# Side-chain swaps in a nanobody designed against a CENP-V/GFA domain-containing protein

The target was a CENP-V/GFA domain-containing protein, with the sequence: MRESHQGSCLCGAVRFRTSGALRGVVYCHCSQCRKQSGHFYAATNVADTDIVIEGTESITWYEASGFARRGFCKTCGSLLFWKAMDQDHISVMAGSFDKPTALEGECHIFVGDKGDYYSIDDGLPQFEKSTPAIPVAE

The starting nanobody, numbered sequentially along its chain like the target, was: QVQLVESGGGLVQAGGSLRLSCAASGSTLSIYNIGWYRQAPGKQRDFLAVILTDGRTNYADSVKGRFTISRDNAKNTAYLQMNSLKVEDTAVYYCAAKDTKTLLTKYWGQGTQVTVSS

Backbone model:
């Protein structure tokens, strides 16, 4: 059964639609994610072939490290995407989706770099760094 | 519309070499980041190598040192040189053209079979 979702940045200049399976939401506590989002970030992913992005001229891509880029709206600053250039899927911030999403949390990564101002109490698996395998949506 | 056609696959003995080609038509390849991937039956598609429009490259750890990605913009073609092939390298190999504005894979080739015999 094909799922369809939509979302955007705050000002609406960047919009997207997804058509297909979405991975569970991964919470990333690394310092880059915290500095960019103002907290840890929460992202799902979707195959490159299963997302359409509109308003691409309003996206700024920032290369903080390696072959990865962080996409945000140049007008309103909304963090939207994370993309490793070596992957055929893209991470999309869960908060950018219009409800309903049916998204559920899956795990926490880079908890060794977690901010000191909050606790993780949701019972989900926690990993000091990245997961040992790519999570499967289901 | 861009079409990508892989060639150069086939049967090769372990330890051997192959060079795969990815020829593009319908647009110039020079405006895309180019990736090579492979997929064995029943497995997920694996990343192998990427070459950016500025010439920077990256490789999966499993092929680093054995595989080399390159492109020839004058021939509108990208290449994957594969050396020291192993039986576990057996798969269908795909090239991909990646949009530089969205960073998404926009076009996939149809694939070429590589079979490595022991």
């Amino acid at each position: 059964m094909r799922e369809s979702h939509q979302g955007s940045c705050l000002c609406g200049a960047v919009r997207f639609r997804t058509s297909g399976a979405l991975r569970g939401v991964v919470y990333c506590h690394c310092s880059q994610c915290r500095k960019q989002s103002g907290h840890f970030y929460a992202a799902t992913n979707v195959a490159d072939t299963d997302i359409v992005i509109e308003g691409t001229e309003s996206i700024t891509w920032y290369e903080a490290s390696g072959f990865a880029r962080r996409g945000f709206c140049k007008t309103c600053g909304s963090l939207l995407f994370w993309k490793a250039m070596d992957q055929d899927h893209i991470s999309v911030m869960a908060g950018s989706f219009d409800k309903p999403t049916a998204l559920e949390g899956e795990c926490h990564i880079f908890v060794g770099d977690k901010g000191d101002y909050y606790s993780i109490d949701d019972g989900l698996p926690q990993f000091e760094k990245s997961t040992p395998a790519i999570p499967v949506a289901e | 519309q861009v079409q990508l056609v892989e060639s150069g696959g086939g049967l090769v003995q372990a330890g051997g070499s192959l060079r795969l080609s990815c020829a593009a038509s319908g647009s110039t390849l020079s405006i895309y980041n180019i990736g090579w991937y492979r997929q064995a039956p029943g497995k997920q598609r694996d990343f192998l190598a990427v070459i950016l429009t500025d010439g920077r490259t990256n490789y999966a750890d499993s092929v680093k040192g054995r595989f080399t990605i390159s492109r020839d913009n004058a021939k509108n073609t990208a290449y994957l040189q594969m050396n020291s092939l192993k039986v576990e390298d057996t798969a269908v190999y795909y090239c991909a053209a990646k949009d530089t504005k969205t960073l998404l894979t926009k076009y996939w080739g149809q694939g070429t079979q590589v079979t490595v015999s022991s």

All structures and binding effects described here were predicted by computation, and none was measured.

## CDR3 and CDR2 contacts

With L103Y in place, the binder was predicted to underperform the starting design, which remained the reference (the best design so far). Leu103, in the binder's CDR3, lay against the target's Trp61, Arg69, Lys83 and Met85. Tyrosine kept these partners and added a hydrogen bond to Arg69, but the binder's Leu104 lost contact with target Ile53. The larger ring may have unsettled its neighbour.

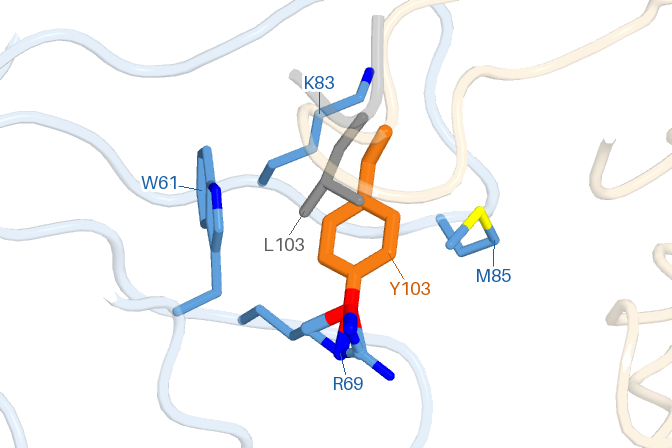
L103Y beside target Trp61, Arg69, Lys83 and Met85, with the old side chain in gray, the new in orange and target residues in blue. Here and below, any dashes link polar atoms that lie close in one sampled model; a bond that most other predictions lack is treated as absent in the text.

The computed binding call for L103G was a loss. Glycine only grazed the target's Asp48, Lys83 and Met85, and a new backbone hydrogen bond from binder Thr100 to target Arg69 did not compensate. Removing the side chain probably left the nonpolar surfaces of this patch uncovered.

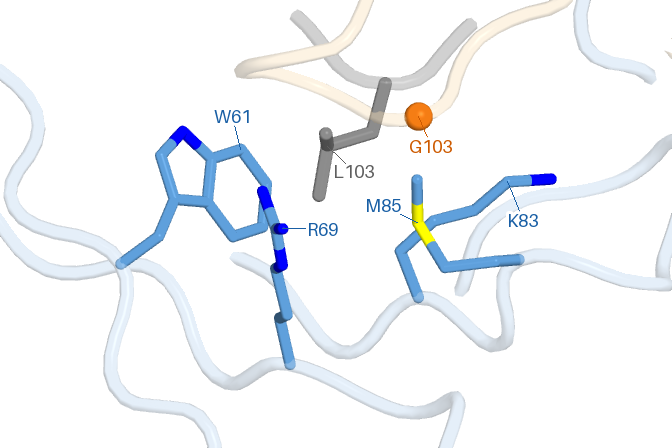
L103G with target Trp61, Arg69, Lys83 and Met85.

Put simply, T105R was expected to make the binder stick far less tightly. Thr105 of CDR3 had rested against target Asp48, hydrogen bonding to it through both backbone and side chain. The mutant could not be placed reliably on the target. Although arginine complements aspartate in charge, it was probably too long to reproduce this close fit.

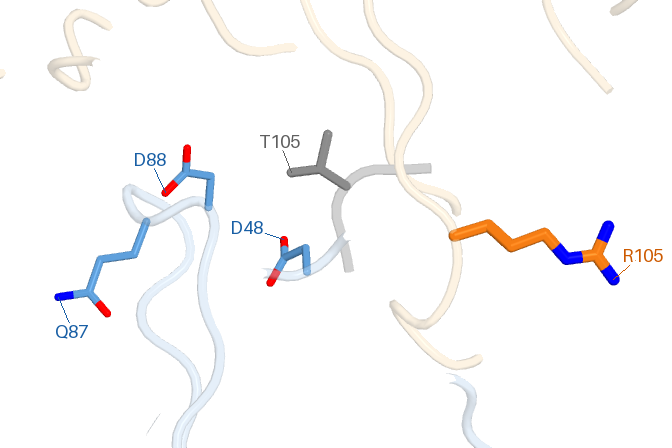
T105R superimposed on the reference pose, near target Asp48, Gln87 and Asp88.

The R56L mutant was predicted to fall far short of the reference. Arg56, in CDR2, had formed a salt bridge with target Glu63, despite lying near the like-charged target Arg69. Leucine cannot form that bridge, and the mutant had no dependable binding pose. The attraction to Glu63 presumably outweighed any repulsion.

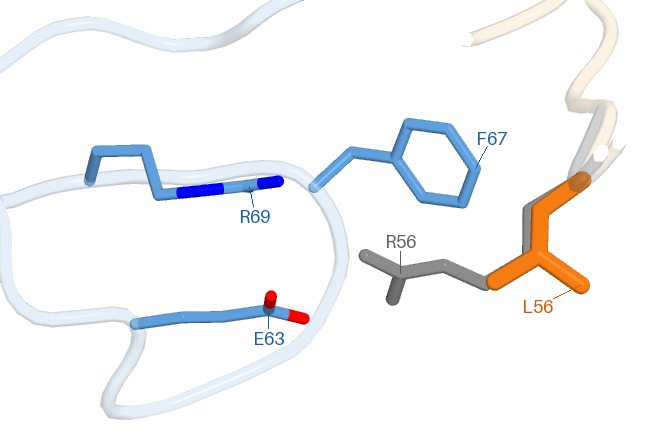
R56L superimposed on the reference pose, near target Glu63, Phe67 and Arg69.

For T57I, the computed call was a gain, and this mutant became the reference. Both threonine and isoleucine at this CDR2 position only brushed the target's Phe67, so the contacts did not explain the improvement.

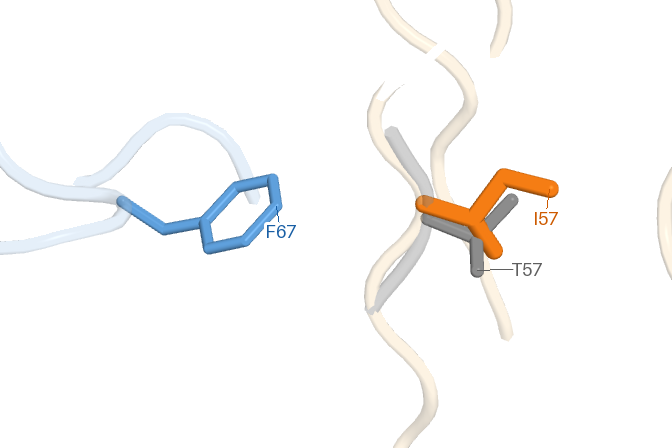
T57I beside target Phe67.

Made again with Ile57 present, L103Y was still expected to weaken binding. Tyrosine met the same target residues as leucine (Trp61, Arg69, Lys83 and Met85), this time without the hydrogen bond. The ring gained no new partner, but the contacts gave no clear reason for the loss.

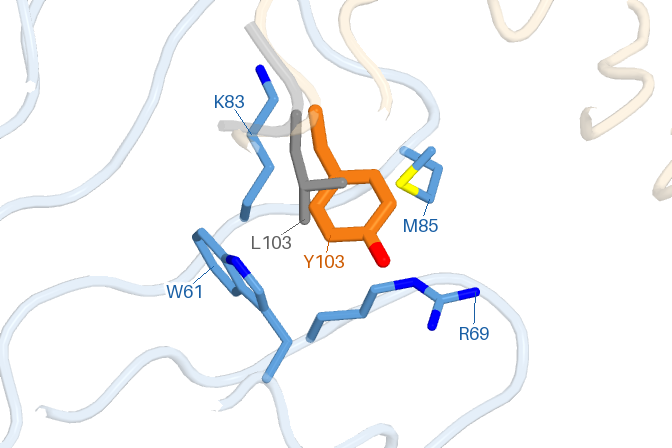
L103Y in the Ile57 background, with target Trp61, Arg69, Lys83 and Met85.

With L104M in place, the modelled binder underperformed the reference by a wide margin. Leu104 of CDR3 occupied a largely hydrophobic site formed by the target's Ile51, Ile53 and Ile90, with Asp48 alongside. Methionine retained only Asp48 and Ile90. Nearby, binder Lys101 lost its backbone hydrogen bond to target Trp61, and binder Thr102 left target Ile53 and Thr56, although Thr100 gained a backbone bond to target Arg69. Hydrophobicity alone thus seemed insufficient, and leucine's branched shape may have helped seat the whole loop.

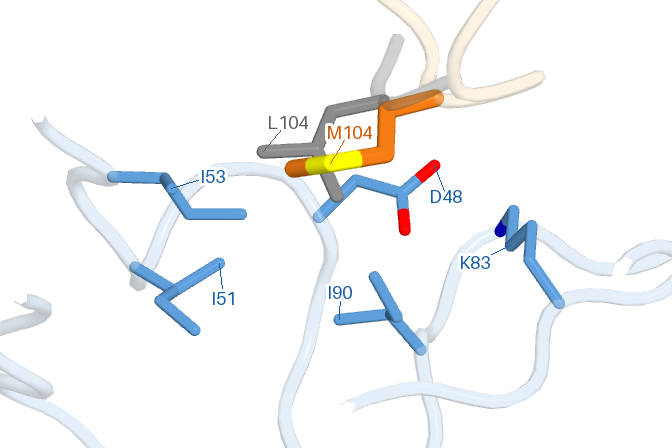
L104M with target Asp48, Ile51, Ile53, Lys83 and Ile90.

## The surfaces around target Phe67 and Trp61

The predicted binding call for N58K was a gain, and the swap joined T57I in the reference. Asn58 of CDR2 had lain against target Phe67. Lysine preserved that contact and also reached target Asp86, forming a salt bridge. It plausibly suited the position because its hydrocarbon stem could cover the aromatic ring while its charged tip met the acid.

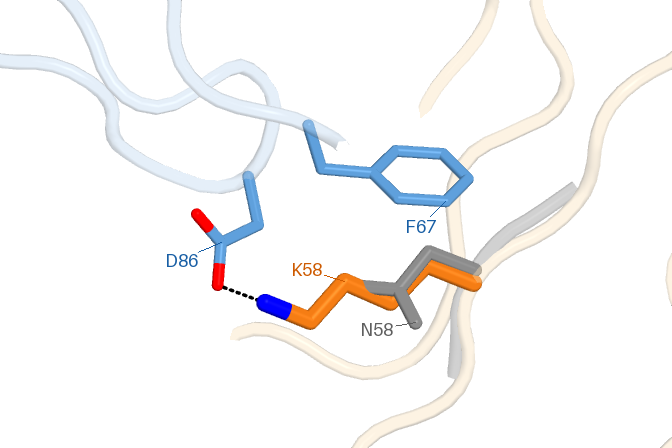
N58K with target Phe67 and Asp86.

Together, R56D and L103I were expected to make the binder stick far less tightly. In the reference, Arg56 bridged to target Glu63 and leaned on Phe67, while Leu103 covered the Trp61 patch. No reliable pose emerged for the double mutant. Aspartate facing Glu63 would replace attraction with repulsion, consistent with the R56L result, but the effect of the isoleucine could not be separated.

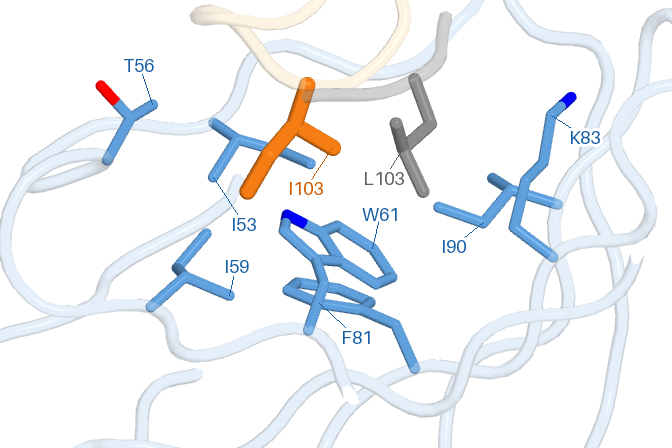
L103I superimposed on the reference pose, with target Ile53, Thr56, Ile59, Trp61, Phe81, Lys83 and Ile90.

Carrying I57L and L103N, the binder was predicted to underperform the reference. Leu57 touched target Phe67 as lightly as isoleucine had. Asn103 hydrogen bonded to target Arg69 and stayed against Lys83 and Met85, but no longer reached Trp61. A small polar residue may cover this patch poorly, although either swap could have contributed.

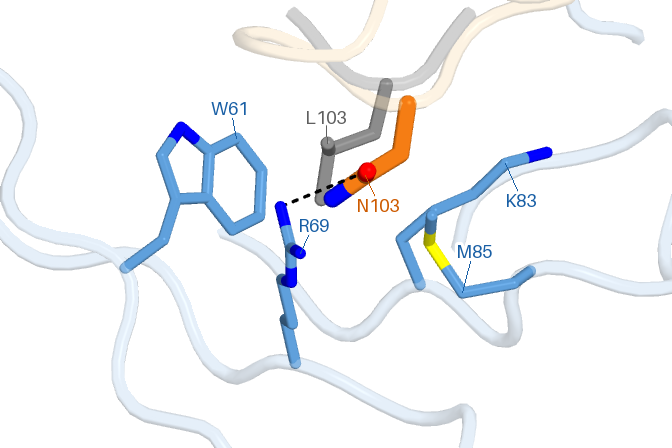
L103N with target Trp61, Arg69, Lys83 and Met85.

The computed call for L52Q with T102Y was a large loss. Leu52 of CDR2 had contacted target Phe67 and Met85, and Thr102 of CDR3 had contacted target Ile53 and Thr56. The mutant's position on the target was left uncertain. Glutamine brought an amide to a nonpolar surface and tyrosine added considerable bulk, so either could have been responsible.

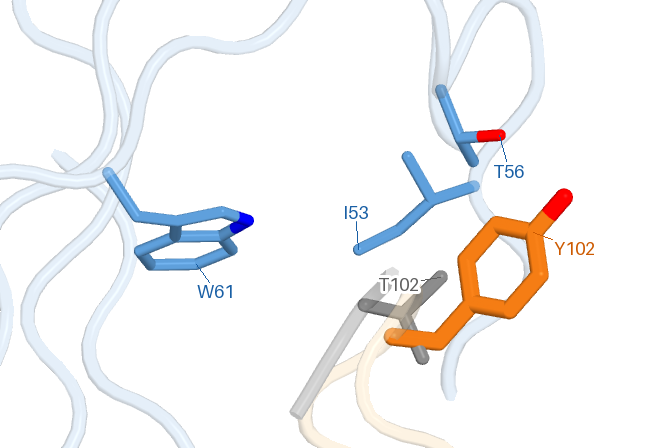
T102Y superimposed on the reference pose, near target Ile53, Thr56 and Trp61.

On its own, L52N made the modelled binder stick far less tightly. Asparagine kept target Met85 but lost Phe67, and binder Thr102 and Leu103 parted from target Thr56 and Trp61, respectively. New contacts did not make up the difference: binder Val50 met target Met85, Lys98 formed a salt bridge with target Asp48, and Thr100 made a backbone bond to target Arg69. A polar amide probably suited this hydrophobic surface poorly, with effects reaching into CDR3.

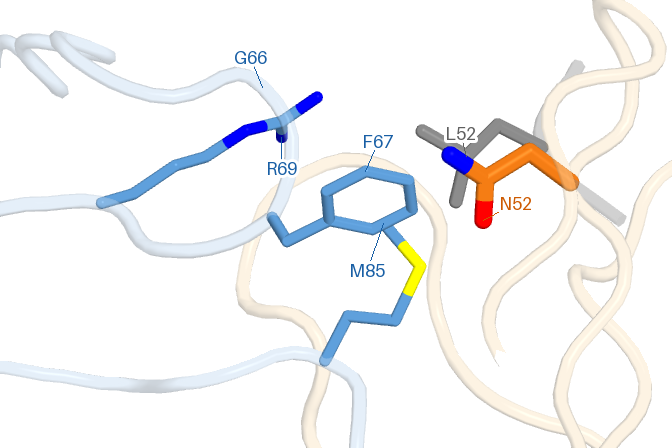
L52N with target Gly66, Phe67, Arg69 and Met85.

With V50A in place, predicted binding fell far below that of the reference. Alanine at this CDR2 position still touched target Phe67, as valine had, but binder Arg56 lost its contact with the same ring. Valine's bulk may have supported the packing around Phe67, although so small a change in contacts hardly accounted for so large a loss.

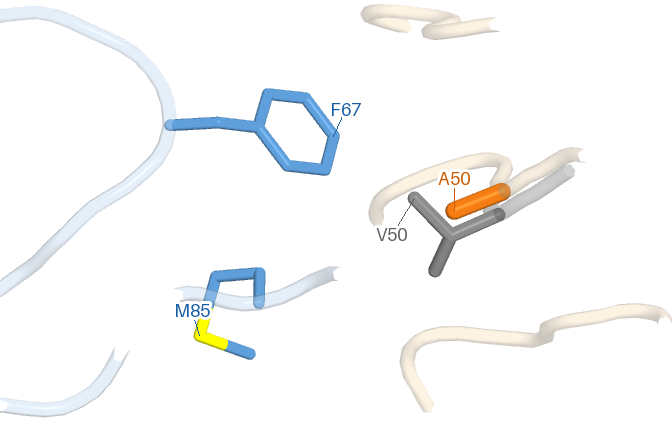
V50A with target Phe67 and Met85.

## CDR3 and its neighbours

The predicted call for K98I combined with L103Y was a gain, and both swaps entered the reference. Lys98 of CDR3 had hydrogen bonded to the backbone of target Gln87, whereas isoleucine made no lasting target contact. The binder's framework residue Tyr37 now bonded to that backbone and lay against target Asp88. Tyr103 kept leucine's partners, and binder Val50 lost target Phe67. Since L103Y alone had twice been unfavorable, removing the lysine may have helped by letting Tyr37 engage. However, K98I was never tried alone and the reference had since acquired Lys58, so the gain could not be assigned to one swap.

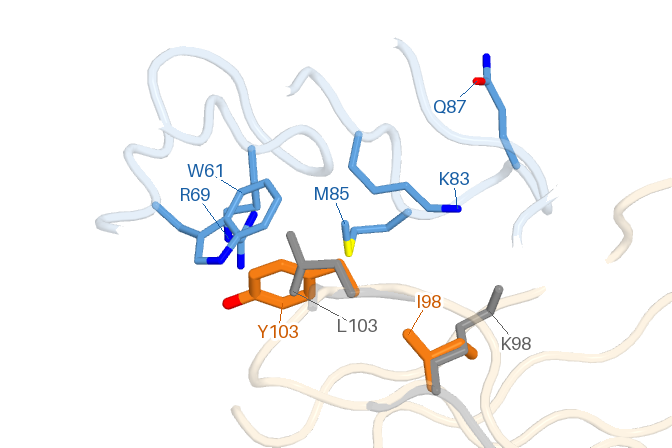
K98I and L103Y with target Trp61, Arg69, Lys83, Met85 and Gln87.

The K101I swap was expected to loosen the binder's hold. The backbone hydrogen bond from this CDR3 position moved from target Trp61 to Arg69. Binder Thr102 shifted from target Thr56 to Trp61, and Tyr103 lost Trp61. Elsewhere in the binder, Thr100 gained a backbone bond to target Arg69, Val50 reached target Met85, and Arg56 was no longer close to Arg69. As lysine had bonded through its backbone, the loss probably reflected a reseated loop.

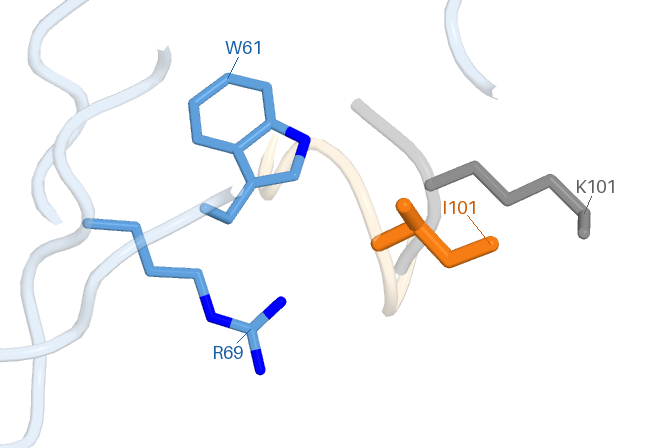
K101I with target Trp61 and Arg69.

With both L52T and K101I in place, the binder was predicted roughly to match the reference, which was retained. Ile101 again bonded to target Arg69 instead of Trp61, the Thr102–Thr56 and Tyr103–Trp61 contacts were again lost, and binder Arg56 again lay away from Arg69. Thr52 kept target Met85 but not Phe67. Meanwhile, binder Val50 contacted both of these, and binder Asn33 reached Met85. Because K101I alone had been a loss, L52T appeared to offset it, perhaps by letting neighbours close in. Asn52 had also lost Phe67, so that contact alone could not explain the outcomes at this position.

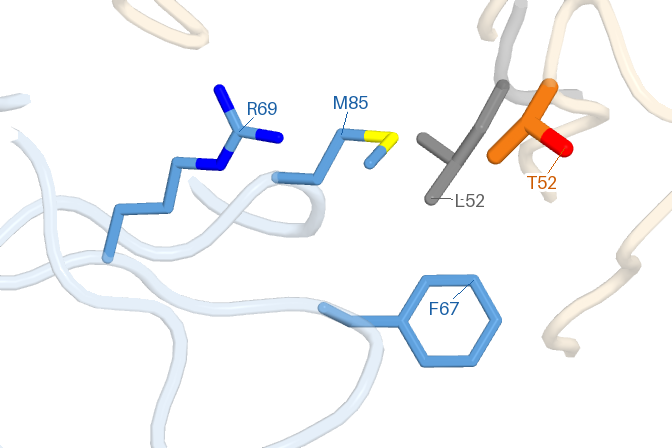
L52T with target Phe67, Arg69 and Met85.

The computed binding call for L104H was a large loss. Leucine had nestled among the target's Asp48, Ile51, Ile53 and Ile90, whereas the mutant yielded no trustworthy pose. A flat, polar ring was probably a poor fit among the isoleucines, reinforcing the inference from methionine that shape mattered here.

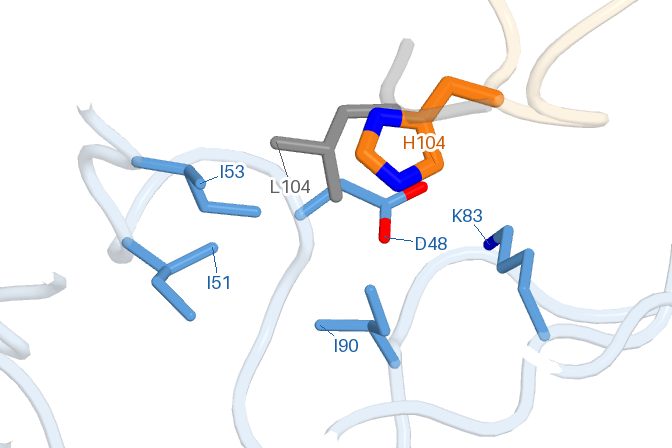
L104H superimposed on the reference pose, with target Asp48, Ile51, Ile53, Lys83 and Ile90.

## The interface as a whole

The best design carried T57I, N58K, K98I and L103Y. It was predicted to bind far better than the starting nanobody, and its interface was modelled with confidence.

Its sequence was: QVQLVESGGGLVQAGGSLRLSCAASGSTLSIYNIGWYRQAPGKQRDFLAVILTDGRIKYADSVKGRFTISRDNAKNTAYLQMNSLKVEDTAVYYCAAIDTKTYLTKYWGQGTQVTVSS

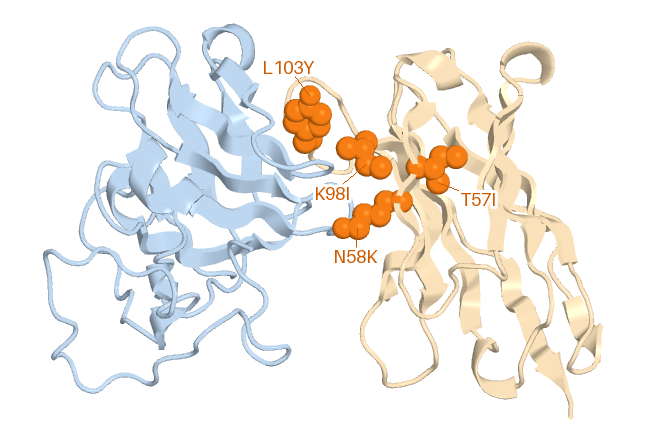
The whole final complex, with the target in pale blue, the binder in pale orange and side chains differing from the start as orange spheres.

In CDR3, the predictions favored leucine at 104 for the target's isoleucine cluster and compact, hydrogen-bonding threonine at 105 for target Asp48. They favored a sizeable side chain at 103 over the target's Trp61 patch, with tyrosine improving on leucine only in the design that also had Ile98. Lys101 and Thr102 held the loop against target Trp61, Ile53 and Thr56, while framework Tyr37, Phe47 and Trp108 met the target's Asp86–Asp88 loop.

In CDR2, the predictions favored nonpolar residues around target Phe67 and Met85: Val50, Ile57 and Leu52, with threonine tolerated at 52 alongside Ile101. They also favored long, positive side chains, Arg56 for target Glu63 and Lys58 for target Asp86. They argued against removing the positive charge at 56, shrinking 50 or 103, placing an amide at 52, putting methionine or histidine at 104 or arginine at 105, and introducing Ile101 alone. New hydrogen bonds to target Arg69 appeared only in mutants predicted to be no better than their reference, so they seemed a poor exchange for close nonpolar packing.